# Reshaping a nanobody against glycine cleavage system H protein

The target is glycine cleavage system H protein, a small lipoyl carrier involved in glycine breakdown.

Target sequence: MSEVLDNLRYSEEHEWAQQGEGQIVRVGITDHAQHLLGDIVFVEFPEIGTAVSAGDSVGSIESVKTVSELYSPISGTVTRVNEALEDSPELLNGQPYGEGWIYEVEIEGDYASATAGLLDAAAYRELVGE

The site combines strand residues V41, F42, E62, S63, T66 and V67, loop residues D39, I40, V64, K65 and S88, and helical residues E86, D87, P89 and E90. It mixes hydrophobic patches with acidic side chains.

Starting nanobody: QVQLQESGGGLVEAGGSLRLSCLGSGLISSARALGWFRQAPGKEREFVASILIRNDRTNYADSVKGRFTISRDNAKNTVYLQMSSLKPEDTAVYYCAGSFRGRPRVWGQGTQVTVSS

Co-folded model of the target and the binder:
């Protein structure tokens, strides 16, 4: 049974957005996504400084059995990546909502507007059949 | 740069067994994971089996569970795929693959397995 946190916004591509300080939004993959992928062994990060639009392919995750693209859930500029995943990509499996965060995006405007097109937790639970 | 070389493929009758070997040019114990994929003519390459080096956790495609076993021998720098109860649909080129820190997966050149009925 996959965990879904109530205070996040979600894409149909199984990425979450978390409101951070100011204009910063943190992004990662859901518990559902890490279950589908299996053991994660490599992350290709988006490039810091890159402008991204919601839905853009910005990187990838490689598991023992497949490679999946990362699609940004929001528009903005990539400002930080979680370098701990270079040595410890398994954090995505064990702590997808915590230490397994992947990148941060600086948005324009407020979080509610930037994430208006994303699913709330209830809608995401319905999407993944939870 | 680690290179992977498969061996042990061949022709085998349905119901038979075969063991594939994959020899690394560098230490396979330095990988994060090792695995086997296969590609039948006209099909996409598909996952068969993997072993995670940190804890020896294995994973198998549903189509091979109970019939195939992945293992490794660090002293011989080799990963194995033991195939049993072979079926004609197992006919494919089998590829060894390794996942290493900081780079995409590395592939071997492949070995042909043909299962006759």
């Amino acid at each position: 049974m996959s965990e879904v946190l109530d205070n996040l916004r979600y894409s149909e591509e199984h990425e979450w957005a978390q409101q951070g300080e100011g204009q910063i939004v943190r992004v990662g993959i859901t518990d559902h996504a890490q279950h589908l992928l299996g053991d994660i062994v490599f992350v290709e990060f988006p490039e810091i400084g890159t402008a991204v639009s919601a839905g853009d392919s910005v990187g990838s995750i490689e598991s023992v059995k497949t490679v999946s693209e990362l699609y940004s859930p929001i528009s903005g500029t990539v400002t930080r990546v979680n370098e701990a995943l270079e040595d410890s990509p398994e954090l995505l499996n064990g702590q997808p909502y915590g230490e397994g965060w992947i990148y941060e995006v600086e948005i324009e405007g407020d979080y509610a507007s930037a994430t208006a097109g994303l699913l709330d937790a209830a809608a995401y639970r319905e999407l993944v059949g939870e | 740069q680690v290179q992977l070389q498969e061996s042990g493929g061949g022709l085998v009758e349905a119901g038979g067994s075969l063991r594939l070997s994959c020899l690394g040019s560098g230490l396979i114990s330095s990988a994060r994971a090792l695995g086997w994929f296969r590609q039948a003519p006209g099909k996409e390459r598909e996952f068969v089996a993997s072993i995670l080096i940190r804890n020896d956790r294995t994973n198998y495609a549903d189509s091979v569970k109970g019939r195939f076993t992945i293992s490794r021998d660090n002293a011989k720098n080799t990963v194995y795929l033991q195939m049993s109860s072979l079926k004609p649909e197992d006919t494919a080129v089998y590829y060894c693959a390794g996942s290493f820190r900081g780079r995409p997966r590395v592939w071997g050149q492949g070995t042909q397995v043909t299962v006759s009925s």

Numbering is sequential along each chain, without an antibody numbering scheme. The structures and binding effects below are presumably sensible estimates, but all were computed and none measured. Each variant was built on, and compared with, the best design so far, called the baseline. Replacements always refer to the nanobody.

## A33V + P104V + R105H

This variant brought a large predicted loss. In the starting design, R105 in CDR3 paired with target E62 and hydrogen-bonded to the backbone of E62, S63 and V64. A33 in CDR1 only grazed target V41 and V64, as P104 did E62. The variant had no reliable pose. Histidine lacks arginine's reach and is mostly uncharged, a plausible cause, though either valine could have contributed.

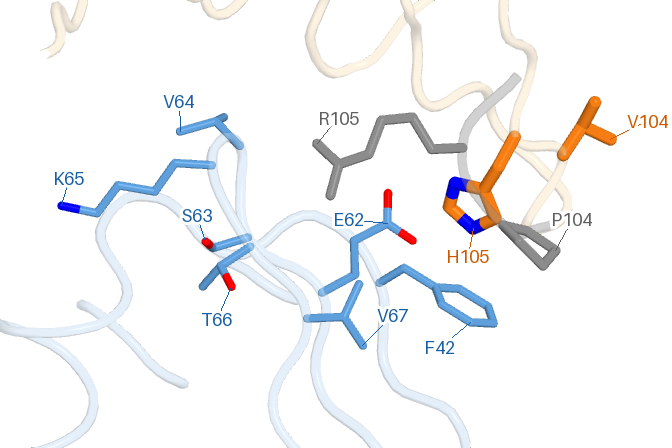
R105H and P104V near target F42 and E62 to V67, with the variant overlaid on the earlier pose, old side chains gray, new ones orange and target residues blue. The close-ups each come from a single predicted structure, whose polar contacts are dashed; the discussion ignores those that don't recur across predictions.

## R32H

R32H was expected to hurt. The CDR1 arginine had rested against target V41 and P89 while hydrogen-bonding to the backbone of V41, E86 and D87. Histidine kept the packing but lost those bonds, which probably explains the setback.

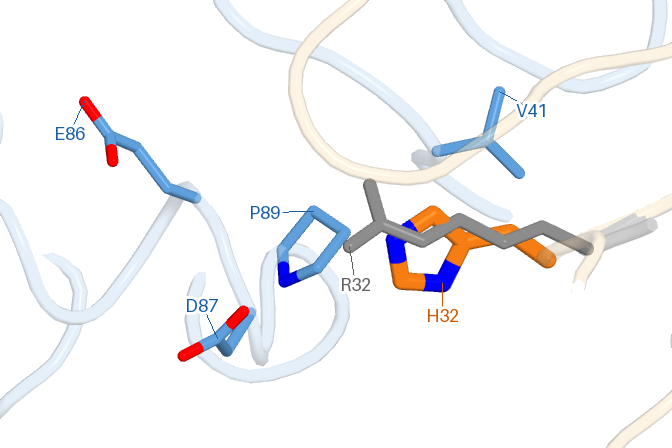
R32H beside target V41, E86, D87 and P89.

## R32H + R54Q + R57K

With these replacements together, predicted affinity was higher. H32 again kept only its packing. In CDR2, Q54 gave up the salt bridge to target E90, while K57 preserved the one to D39.

CDR3 also rearranged. R101 traded its salt bridge with target D87 for one with E90 and a hydrogen bond to D87's backbone. G102 gained a backbone-to-backbone bond with target E86, and S99 lost its bond to E62. Removing the arginines may have let CDR3 settle against the acidic helix, but no single replacement can take the credit. This became the baseline, including a replacement that had been unfavorable alone.

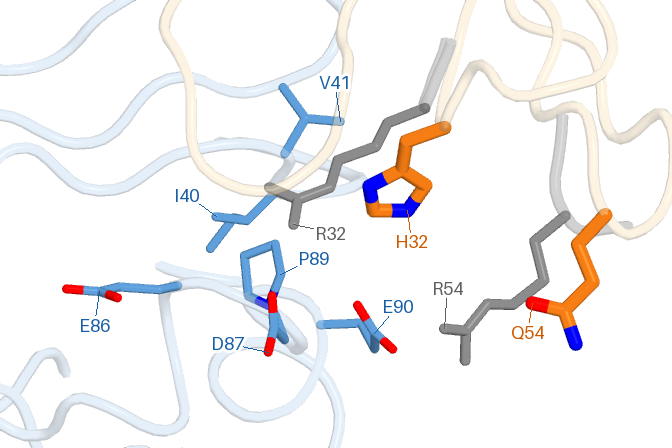
R32H and R54Q with target V41, E86, D87, P89 and E90.

## Q54S

Shortening this CDR2 side chain was predicted to make binding much worse. Neither glutamine nor serine touched the target consistently, and the only change was new packing of R101 against target D87. The contacts do not explain the result. Q54 stayed.

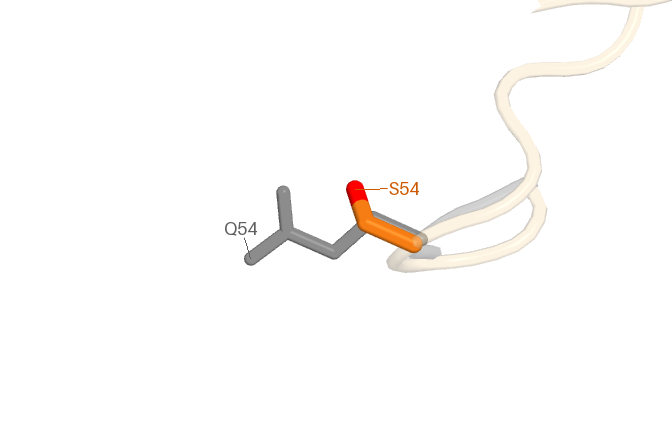
Q54S, with no target residue near enough to be drawn.

## R105K

The modelled interface deteriorated sharply with R105K. Arginine had engaged target E62 and the backbone through V64, whereas the lysine variant could not be placed with confidence. Since charge was conserved, the position probably needs arginine's reach and flat guanidinium group, which can donate hydrogen bonds in several directions.

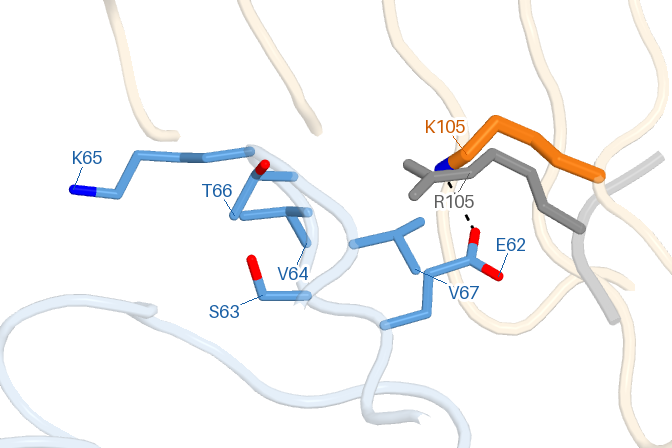
R105K beside target E62 to V67.

## S99D + R101M + P104K

These CDR3 replacements produced a large predicted loss. S99 had lain against target V41, P104 against F42, and R101 had held D87 and E90. No dependable pose remained. Aspartate brought negative charge near target E62, methionine could not form a salt bridge, and lysine put charge at a hydrophobic contact. Any of these might have been responsible.

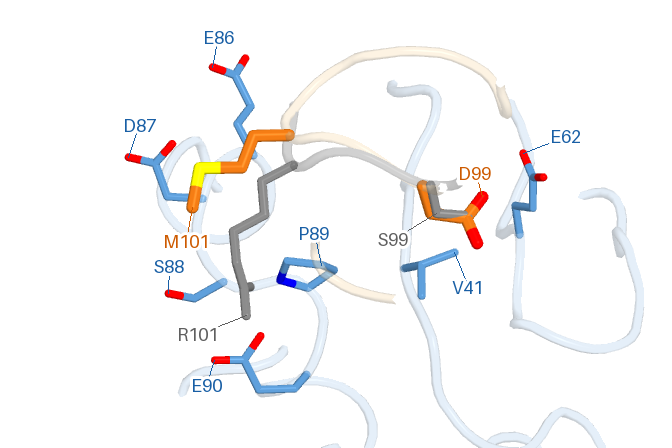
R101M and S99D near target V41, E62 and E86 to E90.

## L52H + N59Y + R101H

This combination was predicted to bind far worse. In CDR2, L52 had packed against target D39 and N59 had no stable partner. The variant's pose was uncertain. Histidine at 101 would struggle to reproduce arginine's links to target D87 and E90, although the CDR2 changes cannot be excluded.

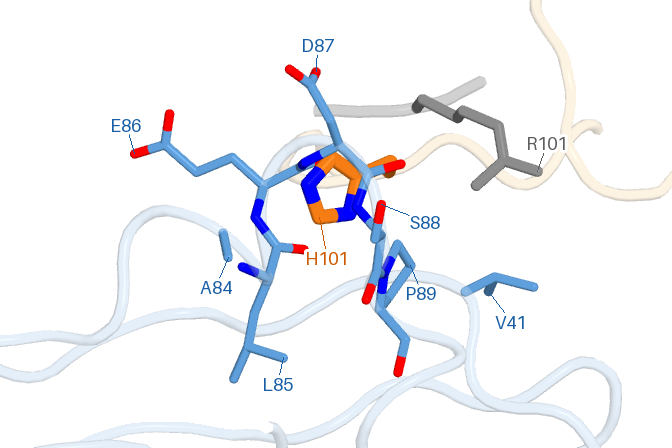
R101H, overlaid on the earlier pose, near target V41 and A84 to P89.

## S99P

Proline at 99 was expected to hurt severely. Serine had sat against target V41, but the variant found no convincing placement. Proline removes a backbone NH and restricts the chain, so it may have distorted the base of CDR3.

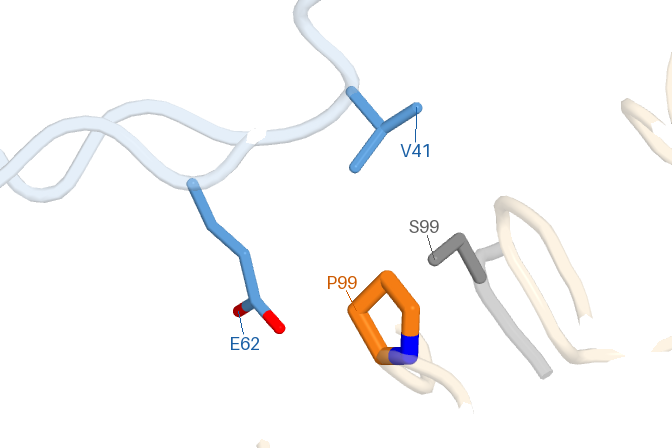
S99P beside target V41 and E62.

## R103G

Predicted affinity was much lower after R103G. This CDR3 arginine only brushed target F42, yet without it the pose became unreliable. So faint a contact does not explain the loss. Glycine may have loosened the loop, or positive charge may matter near this acidic site.

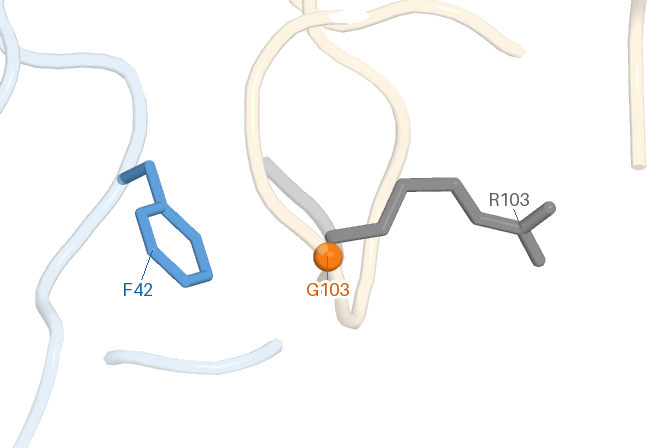
R103G beside target F42.

## N59G + F100W

The pair yielded a predicted gain and became the baseline. Neither CDR2 position 59 nor CDR3 position 100 made lasting target contact, before or after, and R105 lost its hydrogen bond to the backbone of target V64. The contacts therefore offer no explanation. An effect on loop shape is possible, but the replacements were not tested separately.

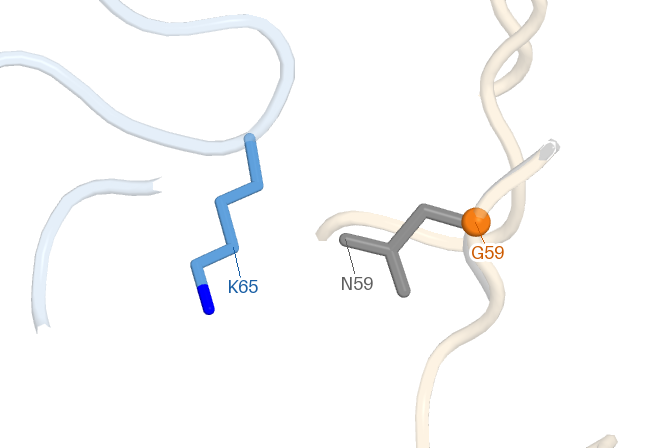
N59G near target K65.

## S99N

The modelled interface improved with S99N, which was carried forward. Asparagine kept serine's packing against target V41 and added a hydrogen bond to E62. Meanwhile, R105 lost its packing and salt bridge with E62 but retained its bonds to the target backbone. A neutral amide, longer than serine, seems well suited to reaching this carboxylate without repelling it.

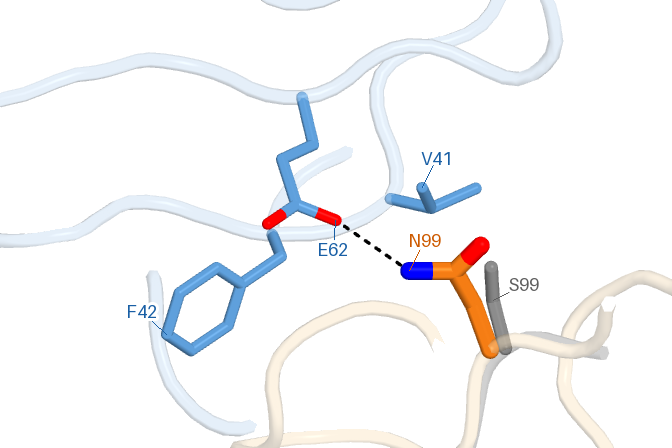
S99N with target V41, F42 and E62.

## L52M + R101P + G102E

A large predicted loss followed these replacements. L52 had touched target D39, while R101 and G102 had gripped E86, D87 and E90. The variant had no trustworthy pose. Proline removed the positive side chain and glutamate placed negative charge beside an acidic helix. Both are likely liabilities, though neither was separated from the other or from L52M.

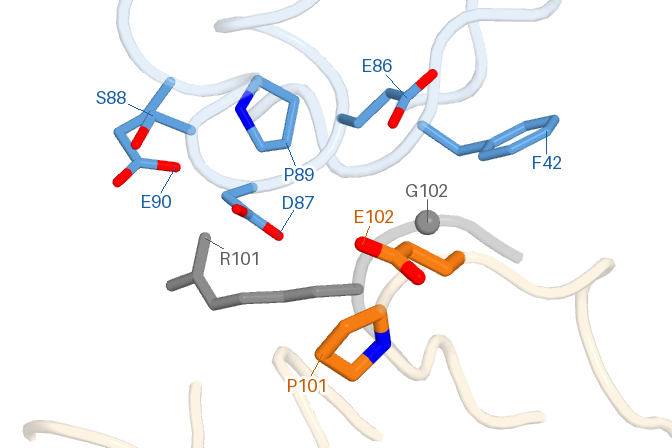
R101P and G102E, overlaid on the earlier pose, near target F42 and E86 to E90.

## H32M + S50Y

This variant was predicted to bind worse. Methionine preserved histidine's packing against target V41 and P89. Tyrosine at CDR2 position 50 kept contact with target V64 and added a hydrogen bond to D39, but framework F47 lost its contact with V64. The bulky ring may have crowded that patch, although H32M could share the blame.

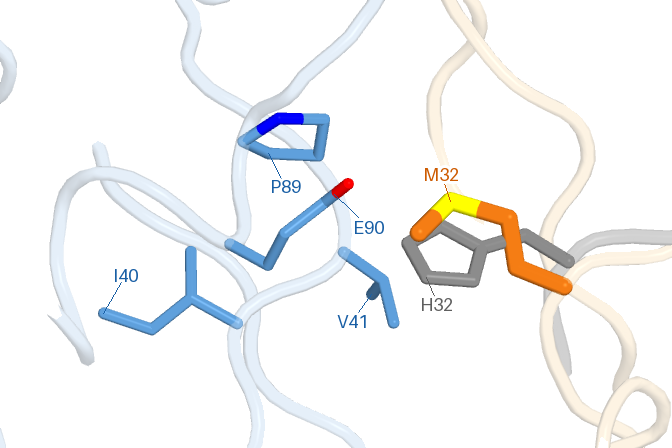
H32M with target I40, V41, P89 and E90.

## R103G on the S99N baseline

Here R103G was again expected to hurt greatly. This time a pose was retained, with glycine skimming target F42 just as arginine had. The repeated loss despite unchanged contacts suggests an indirect role for R103.

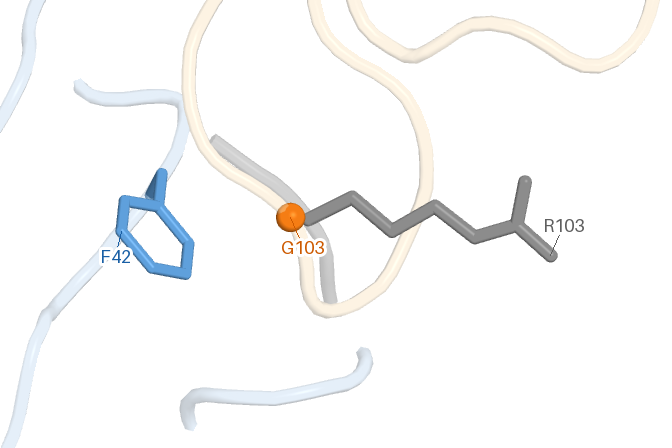
R103G next to target F42.

## S50A + P104G + R105F

Predicted affinity was far lower for this combination. S50 had rested on target V64 and P104 on F42, while R105 bonded to the backbone of E62 and S63. The pose could no longer be established. Phenylalanine's ring cannot donate those side-chain hydrogen bonds, which fits the R105K result, and glycine may also have relaxed CDR3.

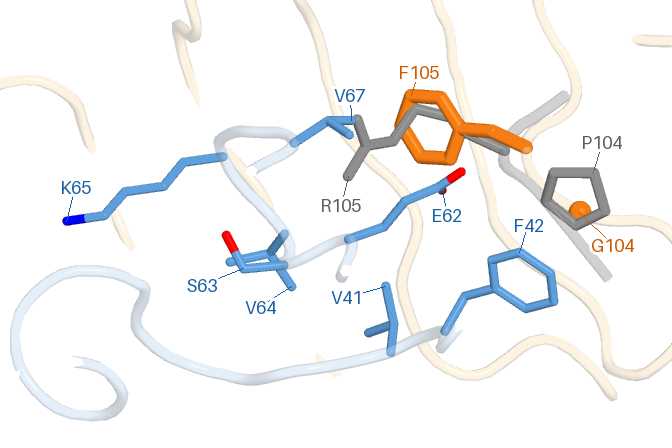
R105F and P104G, overlaid on the earlier pose, near target V41, F42 and E62 to K65.

## H32R + Q54R + N55D

The modelled interface deteriorated with this set. R32 recovered its bonds to the backbone of target V41, E86 and D87, R54 paired again with E90, and R105 regained its packing and salt bridge with E62. CDR2 position 55 had no consistent contact as either residue.

However, R101 returned to a salt bridge with target D87, abandoning E90 and D87's backbone, and G102 lost its bond to E86. The restored arginines may compete with CDR3 for the helix, though the added charge of D55 could also matter.

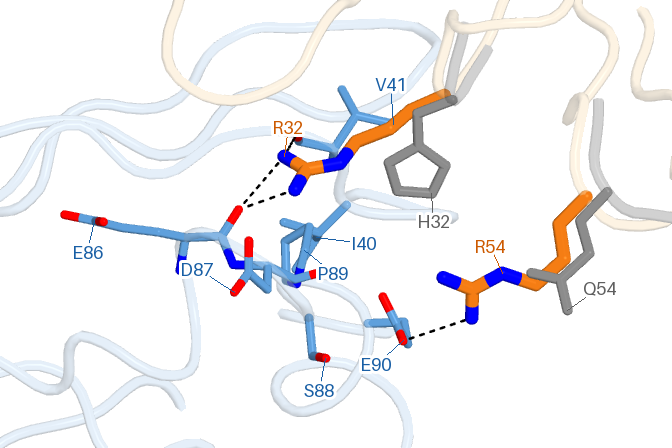
H32R and Q54R with target V41 and E86 to E90.

## The resulting design

The best design carried R32H + R54Q + R57K + N59G + S99N + F100W. It was predicted to bind far better than the start, with a confidently modelled interface.

Final sequence: QVQLQESGGGLVEAGGSLRLSCLGSGLISSAHALGWFRQAPGKEREFVASILIQNDKTGYADSVKGRFTISRDNAKNTVYLQMSSLKPEDTAVYYCAGNWRGRPRVWGQGTQVTVSS

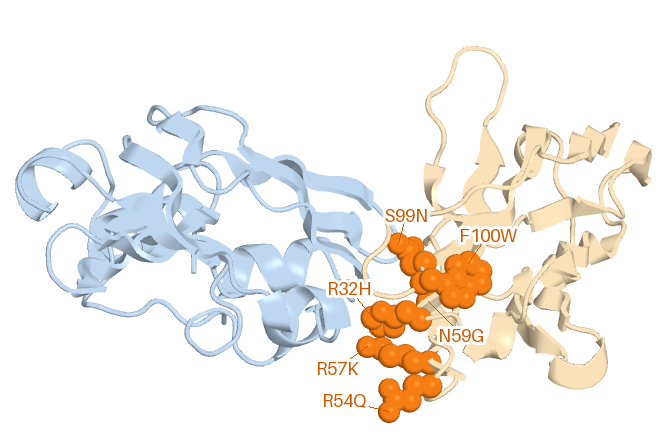
The whole final complex, with the target pale blue, the nanobody pale orange and side chains that differ from the start as orange spheres.

## What this target wants

The predictions favor an interface led by CDR3: arginine at 105 for the target backbone around E62 and S63, a neutral amide at 99 for E62, and arginine at 101 with glycine at 102 for the helix at E86, D87 and E90. R103 and Q54 appear worth keeping despite little or no direct contact.

Around this core, the preferred design packed H32 against target V41 and P89, P104 against F42, and F37, F47 and S50 against the V64 and K65 loop. L52 and positively charged K57 met target D39. H32, Q54 and K57 were favored as a set, as were G59 and W100.

The predictions argue against lysine at 105, proline at 99, glycine at 103 and serine at 54. More tentatively, since these came in combinations, they discourage acidic residues in CDR3, replacing R101, bulk at 50 and restoring arginines at both 32 and 54.